Researcher: The target is a DUF177 domain-containing protein, with this sequence: MASKIPFLRAFQVCKNGEKIPFCLQQDSVKFEGFLSYDRSYRDFIKLDARLQGEIELICDLSGEEYLEVLDNEVSFYLSNGKVSLDNEHFEEVVECENGSVDLEEILRGELEMIRCDYHIKTN

The starting binder is a nanobody, numbered sequentially along its chain: EVQLLESGGGEVQPGGSLRLSCAASGFTFSSAAMSWYRQAPGKQREWVSEIYSNGNTIYAESVKGRFTISRDNAKNTLYLQMSSLRAEDTAVYYCAKARDNSPFEDDAHWGQGTLVTVKP

In silico complex, binder last:
Amino acid sequence: MASKIPFLRAFQVCKNGEKIPFCLQQDSVKFEGFLSYDRSYRDFIKLDARLQGEIELICDLSGEEYLEVLDNEVSFYLSNGKVSLDNEHFEEVVECENGSVDLEEILRGELEMIRCDYHIKTN
Amino acid sequence: EVQLLESGGGEVQPGGSLRLSCAASGFTFSSAAMSWYRQAPGKQREWVSEIYSNGNTIYAESVKGRFTISRDNAKNTLYLQMSSLRAEDTAVYYCAKARDNSPFEDDAHWGQGTLVTVKP
């Protein structure tokens, strides 16, 4: 499955005004979107995507496992390795390791953050 | 079909130099962007450098200033001149060609690799 792009290659494509589309499926969740360049953040790649499908959650009140319909839009920036986050405006920066944008790893991280949030089964 | 064959790897002392070559066939070499990757034992494969058809080059920060990528379109050959080598440069080095319609590594054509060992 196509999921990994060298960061600087993606950066060059995006900086030239092109968007890099992607579509991944993992664990009944589709991760579909694009990479682009935002002139406001010169050394970063912008990721915009939608997560759609189902995710297994645990109710924080009852401890019950349940399936929740997931339909979220996510947006954040990707950096080439570690960055100083002294700039308060970059709370949503994902650091890419080994010089690559690894979309499977990014998706895995997003799903884990969702699972670790506070959830209450509503039915 | 795309064929990529790396050579020039070997054992070298810290601070030493090596030149890697990649013989390419099965595609229009002069029109293709070409890259080097490396994979150290027990680690994920790491992008190293890339050269575009117009001659522009980009480098991973870890090798910038020490490695030089180049191409000889008449010989269909990609090169990586490595100097000031360090122990952390020990890896199998791979030549790669991205697929024309995809920037993804998973869609790339890969060589078999050539081992570079820098003695500690």
């Amino acid at each position: 499955m196509a999921s990994k792009i060298p960061f600087l290659r993606a950066f060059q494509v995006c900086k030239n005004g092109e968007k890099i589309p992607f579509c991944l499926q993992q664990d009944s969740v589709k991760f579909e979107g694009f990479l682009s360049y935002d002139r406001s953040y010169r050394d970063f790649i912008k990721l915009d995507a939608r997560l759609q499908g189902e995710i297994e959650l645990i109710c924080d009140l009852s401890g019950e496992e349940y399936l929740e319909v997931l339909d979220n839009e996510v947006s954040f920036y990707l950096s080439n390795g570690k960055v100083s986050l002294d700039n308060e405006h970059f709370e949503e920066v994902v650091e890419c390791e080994n010089g690559s944008v690894d979309l499977e790893e990014i998706l895995r991280g997003e799903l884990e953050m969702i699972r670790c949030d506070y959830h209450i089964k509503t039915n | 079909e795309v064929q990529l064959l790396e050579s020039g790897g070997g054992e070298v002392q810290p601070g030493g130099s090596l030149r890697l070559s990649c013989a390419a066939s099965g595609f229009t070499f002069s029109s293709a962007a070409m890259s080097w990757y490396r994979q150290a034992p027990g680690k994920q494969r790491e992008w190293v450098s890339e050269i575009y058809s117009n001659g522009n080059t980009i480098y991973a920060e870890s090798v910038k200033g020490r490695f030089t990528i180049s191409r000889d379109n008449a010989k269909n050959t990609l090169y990586l001149q490595m100097s000031s080598l360090r122990a952390e440069d020990t890896a199998v080095y791979y030549c790669a060609k991205a697929r024309d319609n995809s920037p993804f590594e998973d869609d790339a054509h890969w060589g078999q690799g050539t081992l570079v060992t820098v003695k500690p």

Modeller: All structures and binding effects here are predicted by computation, not measured.

Researcher: The first candidate is I58A. The binder's Ile58, in CDR2, rests against target Leu8. What happens?

Modeller: Predicted affinity decreases, and no reliable binding pose emerges. Alanine is probably too short to maintain that hydrophobic contact.

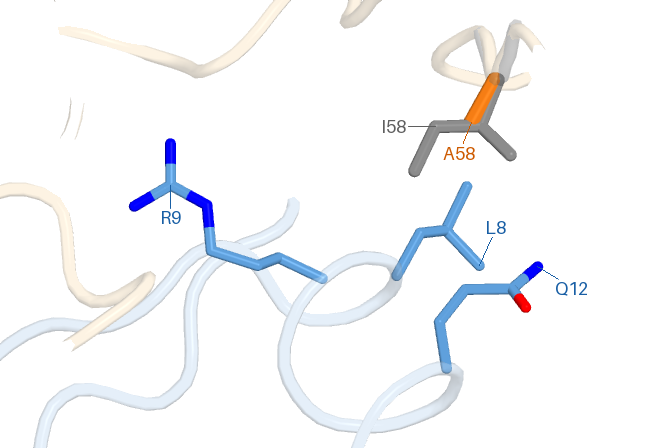
I58A is overlaid on the earlier pose near target Leu8, Arg9 and Gln12, with the old side chain gray, the new one orange and target residues blue. Each close-up shows one of several predicted models, with close polar atoms joined by dashes; only those that persist from model to model count as bonds in the text.

Researcher: What about Y59D/E105L? Tyr59 grazes target Leu8. Glu105, in CDR3, forms a backbone-to-backbone hydrogen bond with target Lys4, lies against Lys4 and Pro6, and hydrogen-bonds to Ser100.

Modeller: The pair decreases predicted affinity and leaves the binder's placement uncertain. Leucine's side chain cannot hydrogen-bond, which may matter, but either change could be responsible.

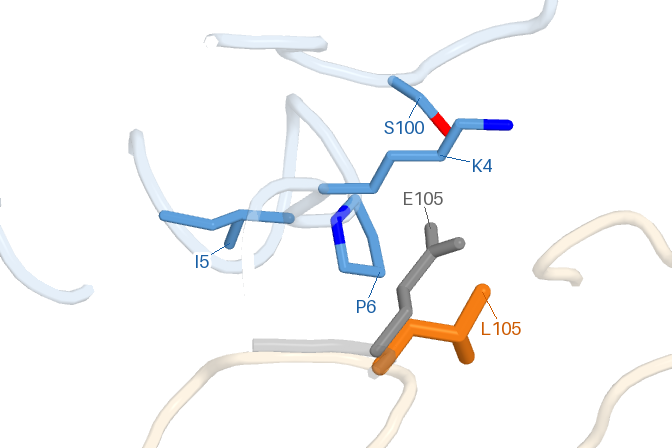
E105L is shown with target Lys4, Ile5, Pro6 and Ser100.

Researcher: And D106P? Asp106 touches target Met1 and Ala2 and hydrogen-bonds to the backbone of Ser3.

Modeller: Predicted affinity decreases, with no dependable pose. Proline removes a polar side chain and restricts the backbone, both plausibly unhelpful beside the target's N-terminus.

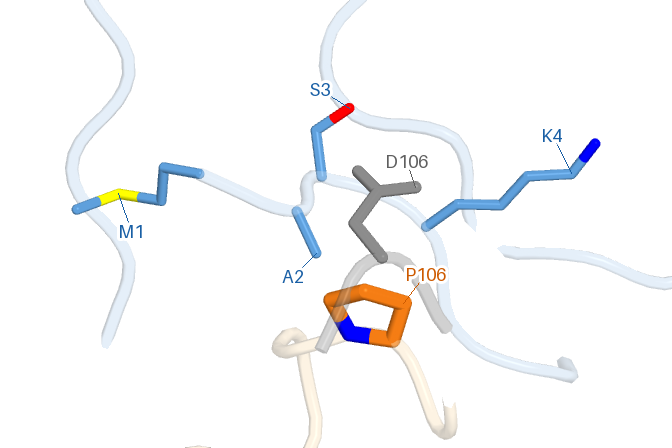
D106P appears beside target Met1, Ala2, Ser3 and Lys4.

Researcher: Ser35, in CDR1, only brushes target Arg9. How does S35L fare?

Modeller: It decreases predicted affinity. The new contacts are unresolved, though there may be too little room for leucine.

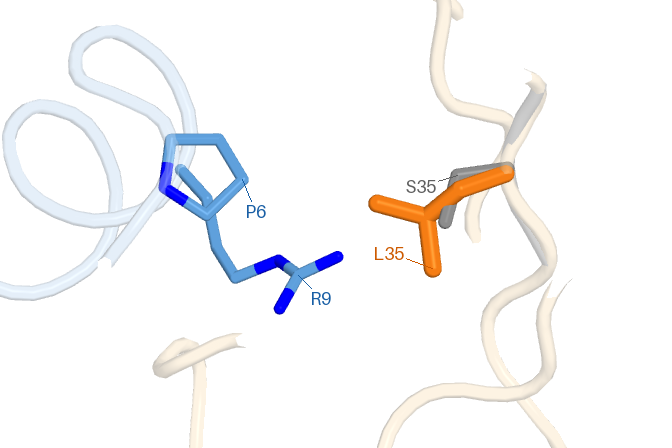
S35L is laid onto the earlier pose near target Pro6 and Arg9.

Researcher: Next is P103W/E105Y. Binder Pro103 sits against target Ile5 and Ile20 and makes a backbone hydrogen bond to Arg9, while Glu105 meets target Lys4, Pro6 and Ser100.

Modeller: Predicted affinity decreases, so the starting design remains the running best. The complex is not modelled convincingly. Two large aromatics may crowd the loop, but their effects cannot be separated.

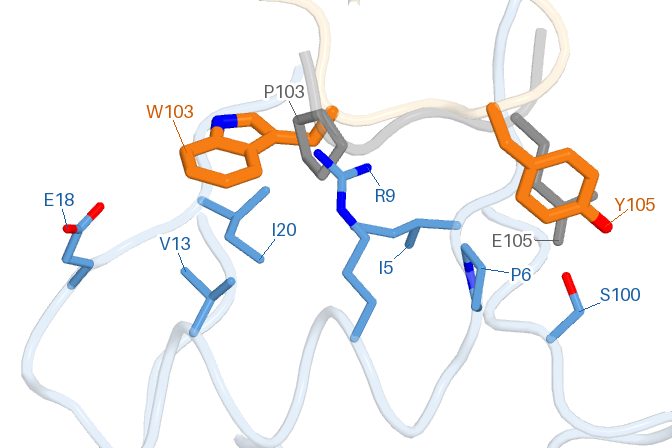
P103W/E105Y is shown with target Ile5, Pro6, Arg9, Val13, Glu18, Ile20 and Ser100.

Researcher: What does F104W/D106E do? Phe104 nestles among target Ala2, Ser3, Ile5, Ile20 and Leu103, and Asp106 meets the target's Met1, Ala2 and Ser3.

Modeller: Predicted affinity increases, and this becomes the running best. Trp104 keeps the phenylalanine's partners and adds target Lys4 and Phe22. Glu106 retains the aspartate's contacts and adds hydrogen bonds to target Ser3 and the Lys4 backbone. A broader ring and a longer acidic side chain plausibly reach further, though neither can be credited alone.

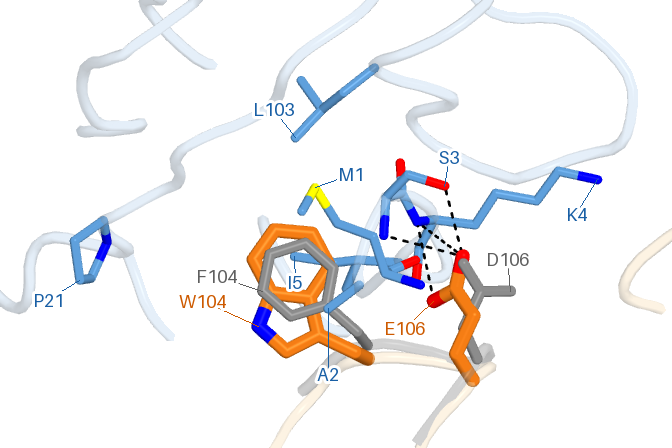
F104W/D106E appears among target Met1 through Ile5, Pro21 and Leu103.

Researcher: From there, what about E106W? Glu106 lies along target Met1 through Ser3, hydrogen-bonding to Ser3 and Lys4.

Modeller: Predicted affinity decreases sharply, and the binder has no trustworthy placement. A bulky ring probably cannot replace the carboxylate's hydrogen bonds.

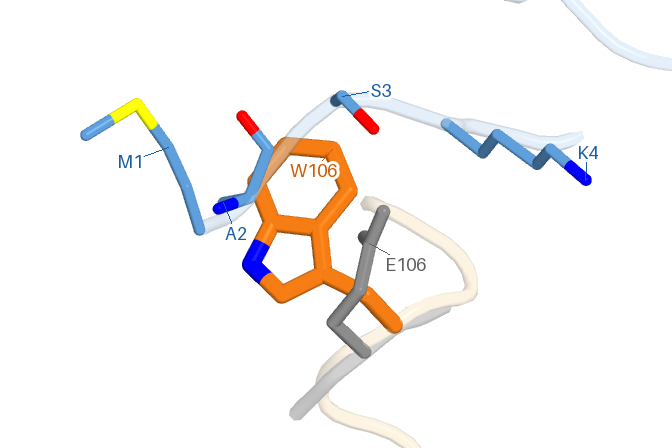
E106W is overlaid on the earlier pose beside target Met1 through Lys4.

Researcher: And S35R, at the serine that skims target Arg9?

Modeller: There is a large decrease in predicted affinity, with no clear pose. Repulsion from Arg9 could contribute, but since neutral leucine is also unfavorable, bulk may be the shared problem.

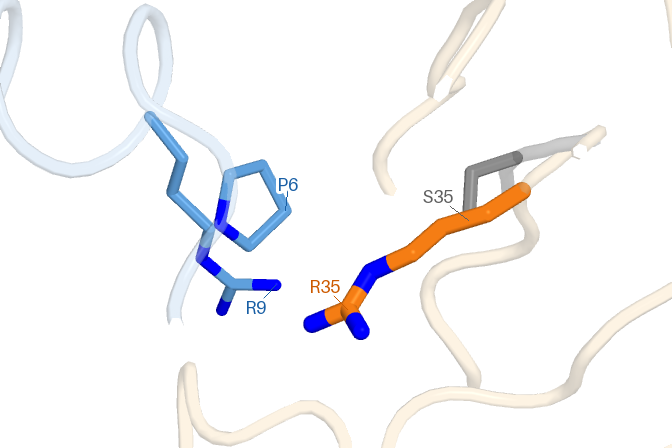
S35R is shown near target Pro6 and Arg9.

Researcher: How about Y52V/Y59F in CDR2? In the running best, Tyr52 leans on target Gln12 and hydrogen-bonds to it, while Tyr59 just reaches target Leu8.

Modeller: This candidate decreases predicted affinity. Neither new residue keeps a consistent contact with the target. Losing the Gln12 interaction is a likely cause, although Y59F may contribute.

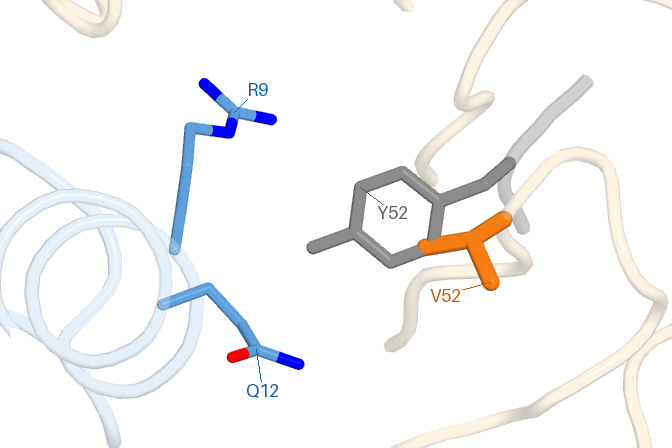
Y52V appears with target Arg9 and Gln12.

Researcher: Y52D/E106S replaces that same partner of target Gln12, along with the glutamate bonded to target Ser3 and Lys4. What follows?

Modeller: Predicted affinity decreases greatly, and the contacts cannot be assigned reliably. Both replacements are shorter, so either may fall short of its polar partners.

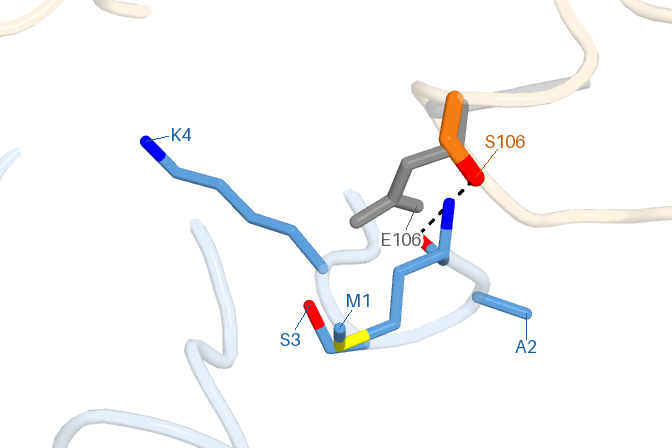
E106S is shown beside target Met1 through Lys4.

Researcher: What about I58L, where isoleucine meets target Leu8?

Modeller: It increases predicted affinity and joins the running best. Leu58 still rests on Leu8, and elsewhere the binder's framework Gln44 gains a hydrogen bond to target Asn98. Leucine keeps the hydrophobic bulk that alanine lacks, and its branching may fit better, but the local contacts do not explain the gain.

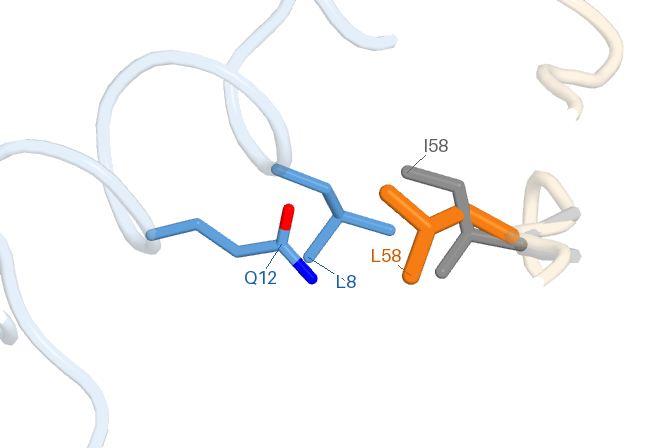
I58L appears beside target Leu8 and Gln12.

Researcher: Next is W104M. Trp104 contacts target Ala2 through Ile5, Phe22 and Leu103.

Modeller: Predicted affinity decreases steeply, without a credible pose. Methionine is hydrophobic, but its slim, flexible chain probably cannot cover the same surface.

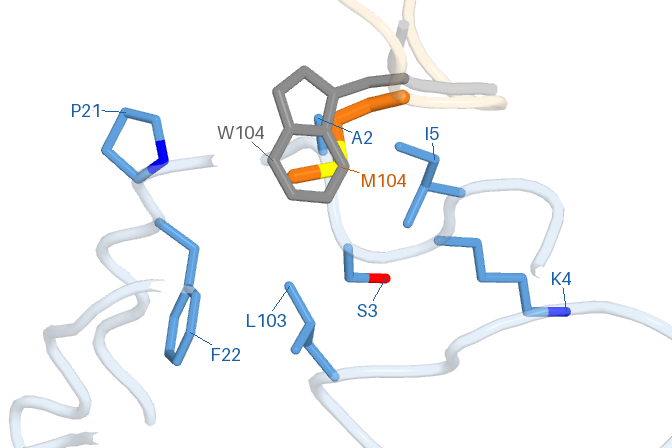
W104M is shown among target Ala2 through Ile5, Pro21, Phe22 and Leu103.

Researcher: And W104V, against that same patch?

Modeller: Again the decrease in predicted affinity is large and the placement uncertain. Together with methionine, valine suggests that this site needs a broad ring as well as hydrophobicity.

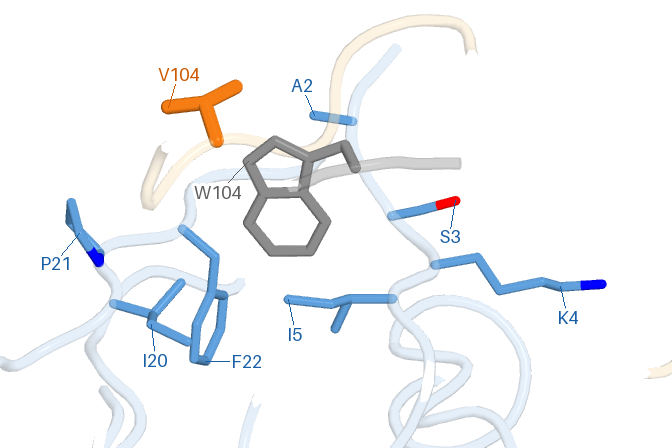
W104V is laid onto the earlier pose among target Ala2 through Ile5 and Ile20 through Phe22.

Researcher: What happens with E105F/E106T? Glu105 hydrogen-bonds to target Lys4 and Ser100, and Glu106 to target Ser3 and Lys4.

Modeller: Predicted affinity decreases by a wide margin, and no firm pose results. Removing both carboxylates probably disrupts this polar network, though each change's share is unknown.

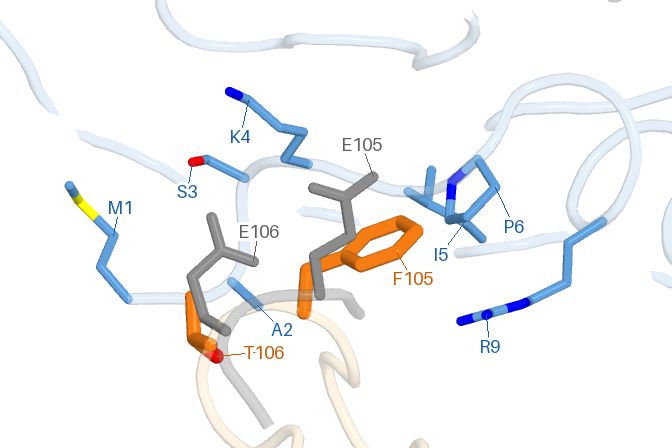
E105F/E106T is overlaid on the earlier pose with target Met1 through Pro6 and Arg9.

Researcher: How does P103L fare? Binder Pro103 now touches target Ile5 and makes its backbone hydrogen bond to Arg9.

Modeller: Predicted affinity increases, making this the running best. The binder's Leu103 keeps both interactions and adds packing against target Arg9, Val13 and Ile20, while Trp104 gives up its contact with Ile20. Leucine seems to fill a hydrophobic patch that proline only partly covers and that tryptophan may overfill.

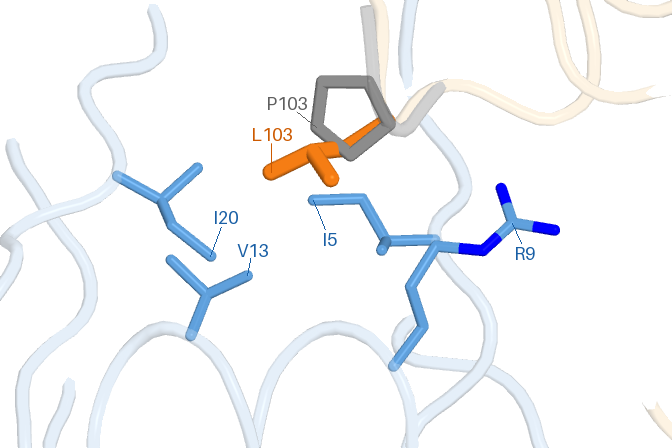
P103L appears with target Ile5, Arg9, Val13 and Ile20.

Researcher: And A98P? The binder's Ala98, in CDR3, makes only glancing contact with target Arg9.

Modeller: Predicted affinity is essentially unchanged, so the change is not carried forward. Pro98 does settle against Arg9, apparently with little net benefit.

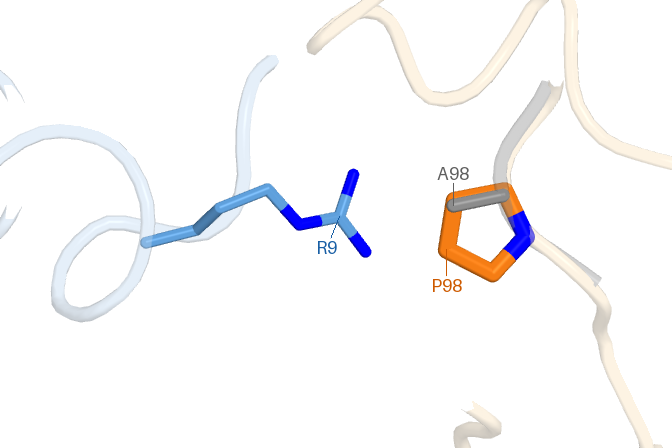
A98P is shown beside target Arg9.

Researcher: What about S35E/Y52L? Ser35 grazes target Arg9, and Tyr52 now only brushes target Arg9 and Gln12.

Modeller: The pair sharply decreases predicted affinity and leaves the pose unresolved. Glutamate could in principle pair with Arg9, but may be too large here, as leucine and arginine seem to be. Losing the tyrosine could equally be responsible.

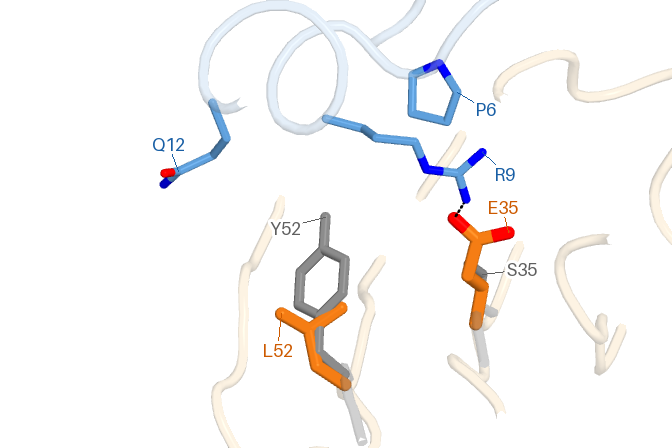
S35E/Y52L appears near target Pro6, Arg9 and Gln12.

Researcher: Which design is best overall?

Modeller: The one carrying I58L/P103L/F104W/D106E, which has a confidently modelled interface and a large increase in predicted affinity over the start: EVQLLESGGGEVQPGGSLRLSCAASGFTFSSAAMSWYRQAPGKQREWVSEIYSNGNTLYAESVKGRFTISRDNAKNTLYLQMSSLRAEDTAVYYCAKARDNSLWEEDAHWGQGTLVTVKP

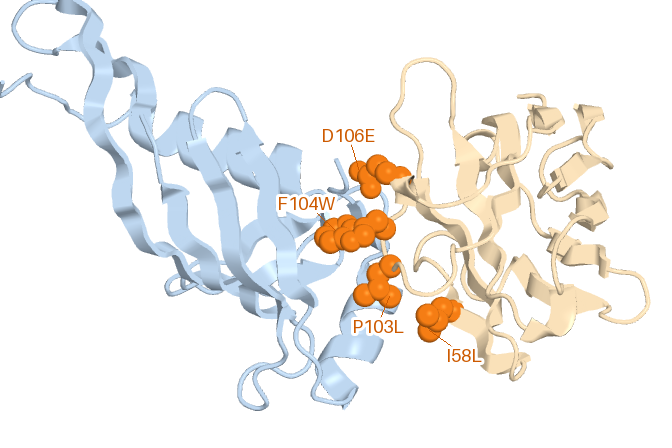
The whole final complex shows the target in pale blue and the binder in pale orange, with the I58L/P103L/F104W/D106E side chains as orange spheres.

Researcher: So what does this target want from a binder?

Modeller: The predictions favor an interface carried by CDR3 positions 103 to 106, with a hydrophobic pair followed by an acidic pair. Leucine suits 103, reaching target Ile5, Val13 and Ile20. Position 104 favors a large aromatic, with tryptophan spanning the target's N-terminal segment and Phe22. Glu105 pairs its backbone with target Lys4 and bonds to Ser100, although it is only ever replaced alongside another change. Glutamate at 106 supplies hydrogen bonds to target Ser3 and Lys4.

Around that loop, the predictions favor leucine at 58 against target Leu8 and Gln12, a small serine at 35 and, on evidence from paired changes only, tyrosine at 52. The binder's Glu50 forms a salt bridge with target Arg9, its Gln44, Glu46 and Trp47 meet target Asn98, and Trp47 also covers target Pro6 and Leu8, but no candidate tests these positions.

The changes to avoid, as modelled, are shrinking 58 or 104, enlarging 35, placing proline or tryptophan at 106 and, less certainly, trading Glu105 for a hydrophobic or aromatic side chain.